Nanobody substitutions at the surface of a response regulator

The binder covered a surface formed by the target's C-terminal helix, its N-terminal residues and the ends of neighbouring strands. The target was a two-component response regulator from Paracoccaceae, possibly a single domain of it, and the binder was a nanobody. All structures and outcomes here were computed, so changes in binding are predicted rather than measured.

Target sequence: MTFSDLSVLHVEDEIIVAIETASVLADLGFGSVRVAHTLKSAESLVLAERFDVALLDVNLGNGERTIELGIALRERGTHVIFASGYNKCELGERLQSFDFIEKPLSRSDIEEVIHDILTARMSA

Starting nanobody: QVQLAESGGGLVQPGGSLRLSCSASGGNFENFLMGWYRQAPGKQRELVASILSYSPSGTNYADSVKGRFTISRDNVEKRVYLEMNNLKPEDTAVYYCNAVDLRDDYWGQGTQVTVSS

Numbering runs sequentially along each chain, without an antibody scheme. Each step was compared with the reference, the best design up to that point. Substitutions were always in the binder, and the partners named for them belong to the target.

1. N98R replaced a CDR3 asparagine that only grazed Met122. The modelled interaction got stronger, and this became the reference. Arg98 lay against Met122 and hydrogen-bonded to its backbone, probably because arginine could reach carbonyls exposed at the end of the helix. Elsewhere, binder Asn31 gained a hydrogen bond to target Thr2, while binder Tyr54 left target Glu111.

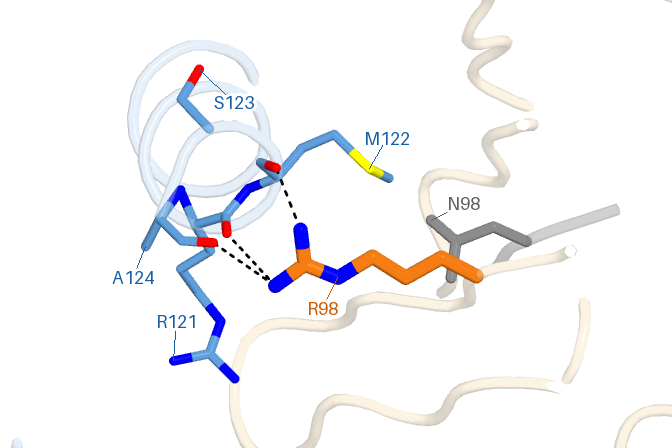
N98R beside target Arg121, Met122, Ser123 and Ala124, with the old side chain gray, the new one orange and target residues blue. Only one of the repeated predictions is pictured each time, with dashes for its possible hydrogen bonds; only those that persist from model to model count as bonds in the text.

2. G35W changed a CDR1 glycine that made marginal contact with Met122. Predicted binding was far weaker, and the reference stood. No reliable binding arrangement emerged, so new contacts could not be read. There may have been no room for an indole ring beside the target helix.

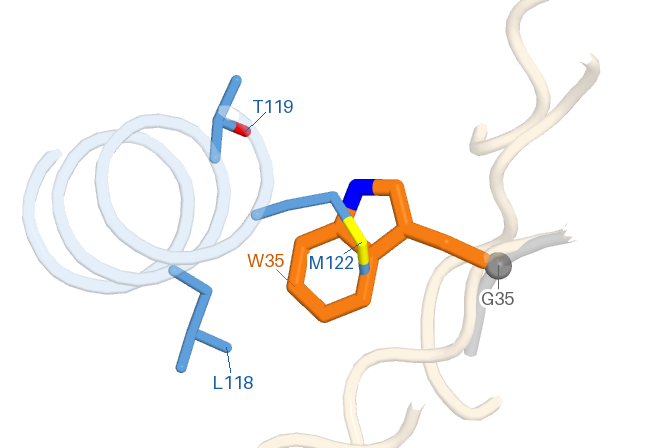
G35W laid onto the earlier design's pose, near target Leu118, Thr119 and Met122.

3. Y54R exchanged a CDR2 tyrosine that rested on Met1. The substitution was predicted to be harmless but brought no gain, and was not kept. Arg54 also rested on Met1, suggesting that this contact did not need an aromatic ring.

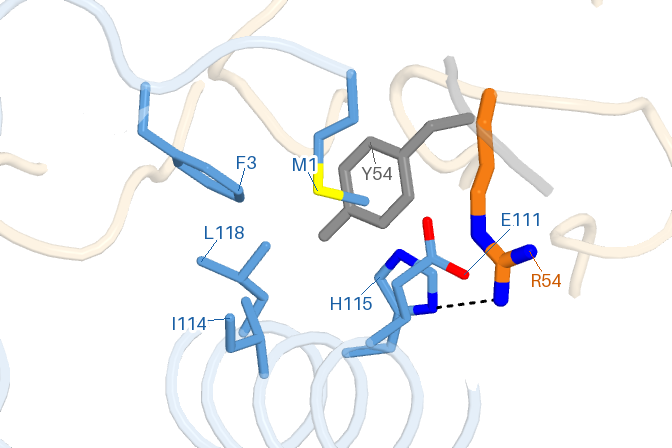
Y54R with target Met1, Phe3, Glu111, Ile114, His115 and Leu118.

4. V100Y altered a CDR3 valine seated against Arg121 and Met122. It was predicted to destabilize the complex severely and was discarded. The variant could not be placed with confidence; tyrosine was probably too large for a position so close to the helix.

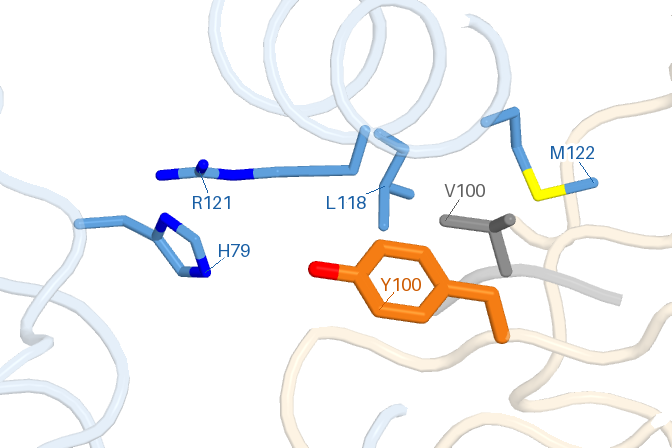
V100Y near target His79, Leu118, Arg121 and Met122.

5. N28T and G35P came together in CDR1, where Asn28 had brushed Ser4 and Gly35 had brushed Met122. The pair was predicted to be very harmful, and neither was kept. The binding arrangement was uncertain and the two effects could not be separated, although proline could plausibly have distorted the strand at position 35.

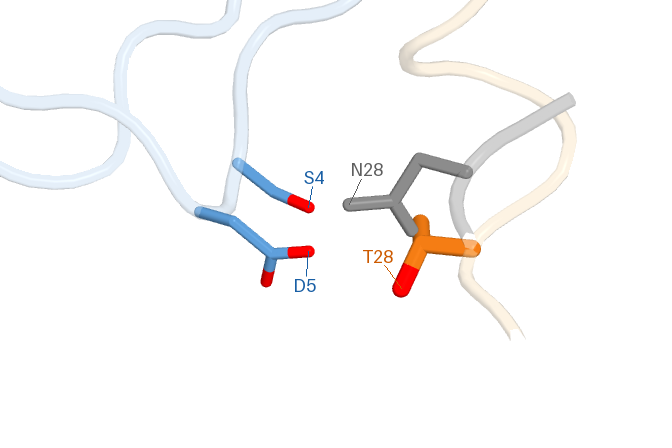
N28T beside target Ser4 and Asp5.

6. L33A shortened a CDR1 leucine that leaned on Leu118 and Met122. Predicted binding was stronger, making this the new reference. Ala33 touched only Met122; binder Leu47 lost its contact with that residue, and binder Asn31 lost a hydrogen bond to the backbone of target Thr2. These losses did not explain the gain, though a smaller side chain may have relieved crowding.

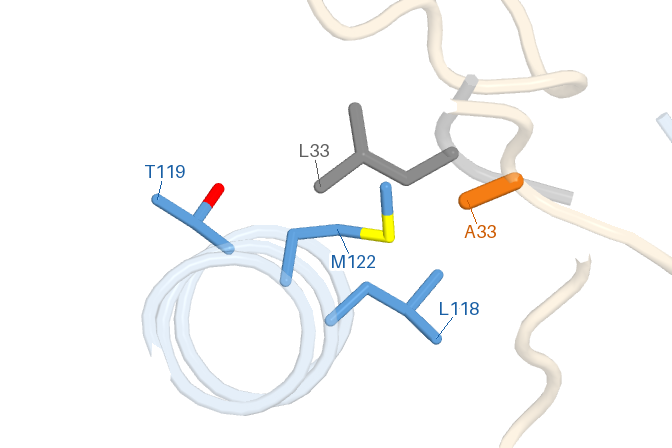
L33A facing target Leu118, Thr119 and Met122.

7. V100I added a carbon to the valine lying against Arg121 and Met122. Predicted binding was essentially unchanged, so valine stayed. Ile100 kept both partners, while binder Asn31 lost contact with target Phe3. The site apparently tolerated a slightly larger aliphatic group, though not the tyrosine ring.

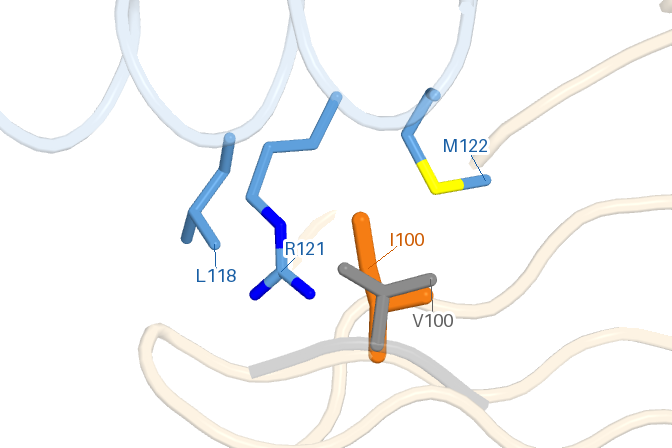
V100I with target Leu118, Arg121 and Met122.

8. G35R put a long, charged side chain in place of the glycine at the edge of Met122. The modelled interaction got much weaker, and the reference was retained. Again no trustworthy pose was found. Since tryptophan and arginine differ so much in chemistry, lack of space was the likeliest shared cause.

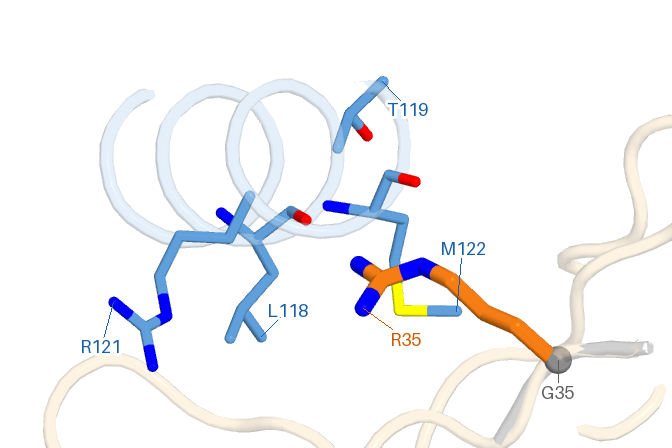
G35R laid onto the earlier design's pose, near target Leu118, Thr119, Arg121 and Met122.

9. L52I and Y54L changed CDR2 together. Leu52 had touched His115, while Tyr54 by now lay against Met1, His115 and Leu118 and hydrogen-bonded to the His115 backbone. The pair was predicted to stabilize the complex and was carried forward. Ile52 contacted Met1, His115 and Leu118, whereas Leu54 had no consistent partner. Isoleucine seemed to take over the surface that tyrosine had vacated, but neither substitution was tested alone.

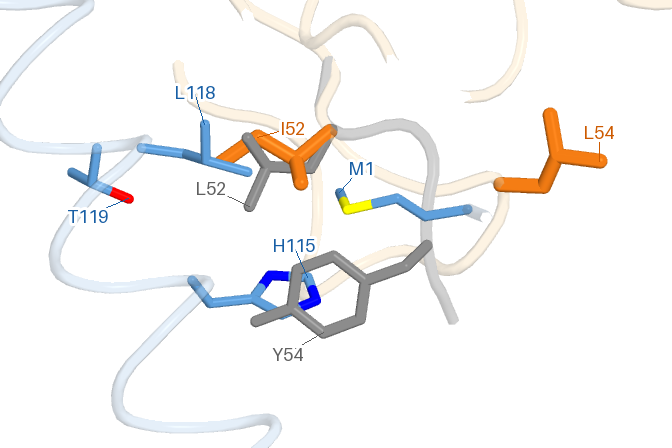
Y54L and L52I near target Met1, His115, Leu118 and Thr119, with the old binder laid onto the new pose.

10. S50R and R103Q were combined. Ser50 in CDR2 had scarcely reached Met122; Arg103 in CDR3 had formed a salt bridge with Asp52, hydrogen-bonded to the Asp5 backbone and touched Leu6. Predicted binding was weaker, and both were dropped. Arg50 settled against Met122, but Gln103 merely touched Asp52. Losing the charge pair was a likely cost, although Arg50 may also have contributed.

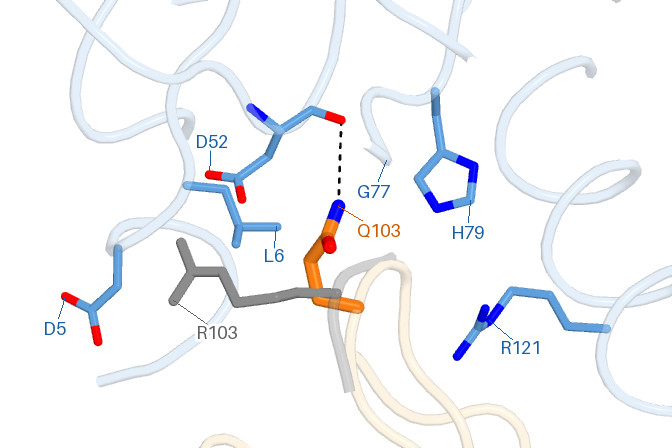
R103Q among target Asp5, Leu6, Asp52, Gly77, His79 and Arg121.

11. E30D shortened a CDR1 glutamate whose backbone hydrogen-bonded to the backbone of Thr2. The modelled interaction held about steady, and the reference stayed. Asp30 only skimmed Met1 and Thr2, so that hydrogen bond appeared dispensable here.

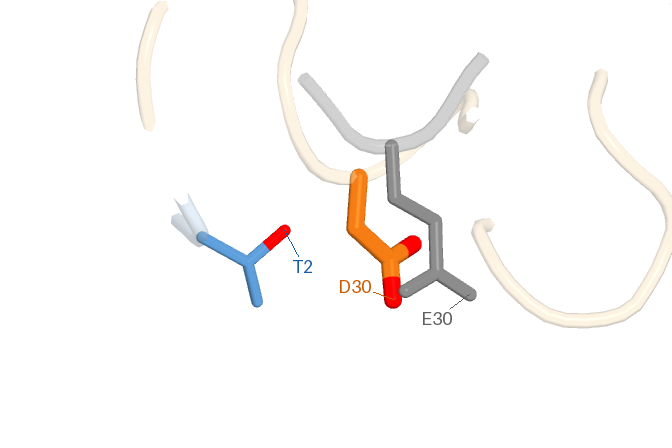
E30D next to target Thr2.

12. R98N restored the original asparagine in place of an arginine that now hydrogen-bonded to the backbones of Arg121, Met122 and Ala124. The reversal was predicted to be harmful, so arginine remained. Asn98 hardly reached Met122, supporting the idea that the helix end needed a long hydrogen-bond donor.

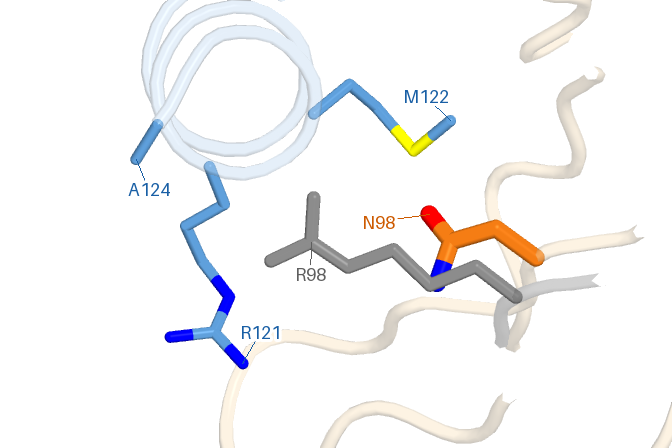
R98N with target Arg121, Met122 and Ala124.

13. M34Q and R98Y replaced a CDR1 methionine in faint contact with Met122 and the arginine bonded to the helix end. The modelled interaction got weaker, and the pair was set aside. Gln34 stayed peripheral, and Tyr98 lay on Met122 without the backbone hydrogen bonds. Binder Leu102 gained target Phe30, but binder Asn31 and Tyr37 lost their respective contacts with target Thr2 and Met122. Packing probably could not replace arginine's bonds, though M34Q may have shared the blame.

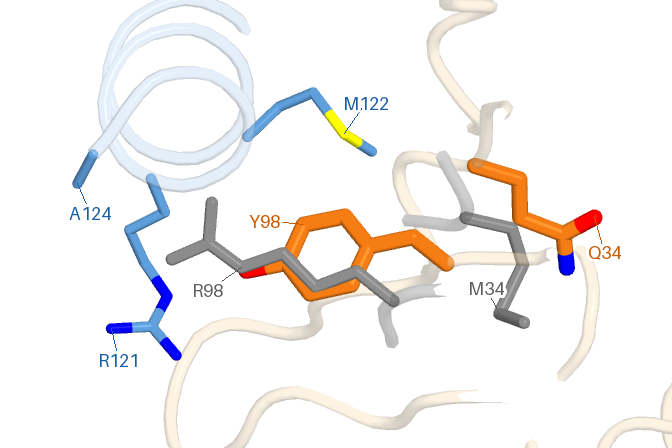
R98Y and M34Q near target Arg121, Met122 and Ala124.

14. R98N and L102I again replaced the arginine at the helix end, along with a CDR3 leucine nestled among Phe3, Leu6, His79, Ile114, Ile117 and Leu118, its backbone bonded to His79. They were predicted to destabilize the complex greatly and were not adopted. Asn98 again only grazed Met122, and binder Asn31 lost its bond to target Thr2. Ile102 gained Val53 and a backbone hydrogen bond to Arg121 but lost Ile117 and Leu118. The drop exceeded that of R98N alone, suggesting that isoleucine's earlier branch point suited this pocket poorly.

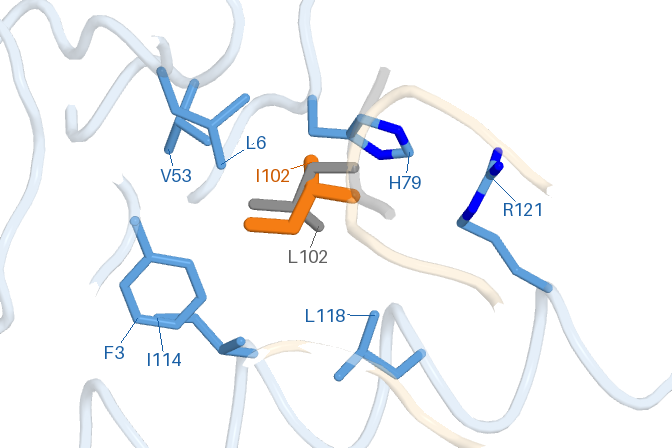
L102I among target Phe3, Leu6, Val53, His79, Ile114, Leu118 and Arg121.

15. D101N neutralized a CDR3 aspartate whose backbone hydrogen-bonded to Arg121. It was predicted to be helpful and entered the reference. Asn101 kept the same bond, and the gains lay elsewhere: binder Asn31 hydrogen-bonded to target Ser4, binder Ser53 paired backbones with target Met1, and binder Leu54 reached target His115. Removing the charge may have let the binder settle differently, but the local contacts did not show why.

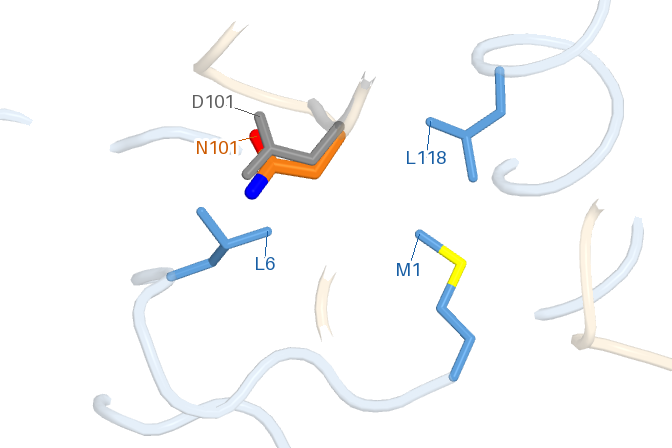
D101N with target Met1, Leu6 and Leu118.

16. P56R and G58T changed two CDR2 residues that lacked lasting target contacts. Predicted binding was stronger, and both were kept. Thr58 touched His115, while Arg56 still had no regular partner. Binder Leu54 packed against target Glu111, and binder Ser55 hydrogen-bonded to it. Binder Leu102 gained target Phe3 but stopped packing against His79, and binder Tyr37 stopped packing against target Met122. Replacing proline and glycine may have reshaped the loop toward the helix, though neither could be credited alone.

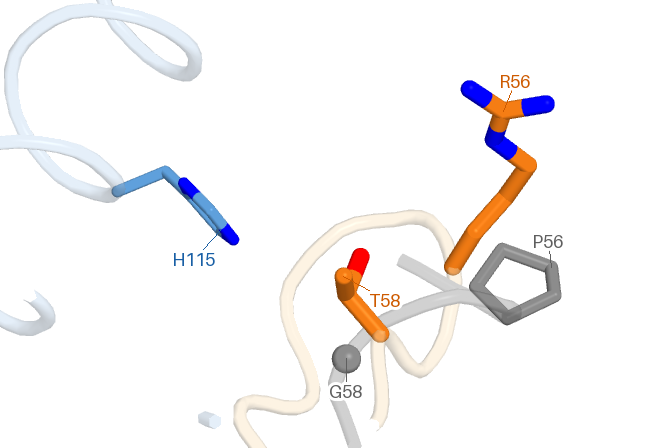
G58T and P56R near target His115.

That design was the best overall, with a confidently modelled interface and much stronger predicted binding than the start. It carried L33A, L52I, Y54L, P56R, G58T, N98R and D101N.

Final nanobody: QVQLAESGGGLVQPGGSLRLSCSASGGNFENFAMGWYRQAPGKQRELVASIISLSRSTTNYADSVKGRFTISRDNVEKRVYLEMNNLKPEDTAVYYCRAVNLRDDYWGQGTQVTVSS

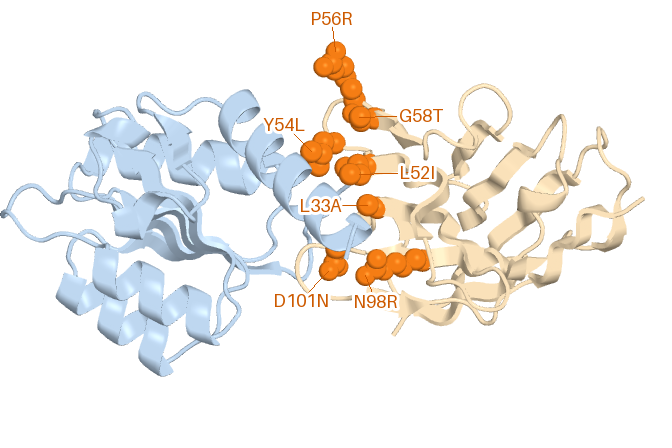
The final complex, with the target pale blue, the binder pale orange and side chains that differ from the start as orange spheres.

For this target, the predictions favored a CDR3 with three complementary features: Arg98 donating hydrogen bonds to the backbone at the helix end, Leu102 filling the hydrophobic pocket lined by target Phe3, Leu6, Phe30, Ile117 and Leu118, and Arg103 pairing with target Asp52. Between them, they favored valine or isoleucine at 100 and a neutral asparagine at 101. In CDR2, the preferred combination laid aliphatic Ile52 and Leu54 along the helix around target His115, with Thr58 beside them and Ser55 bonded to target Glu111. Binder Glu30, Asn31 and Ser53 made polar contacts with the target's N-terminus, and small residues were favored at 33 and 35. The changes to avoid, on these predictions, were bulk at 35, a large ring at 100, loss of Arg98 and, less certainly, replacement of Leu102 or Arg103.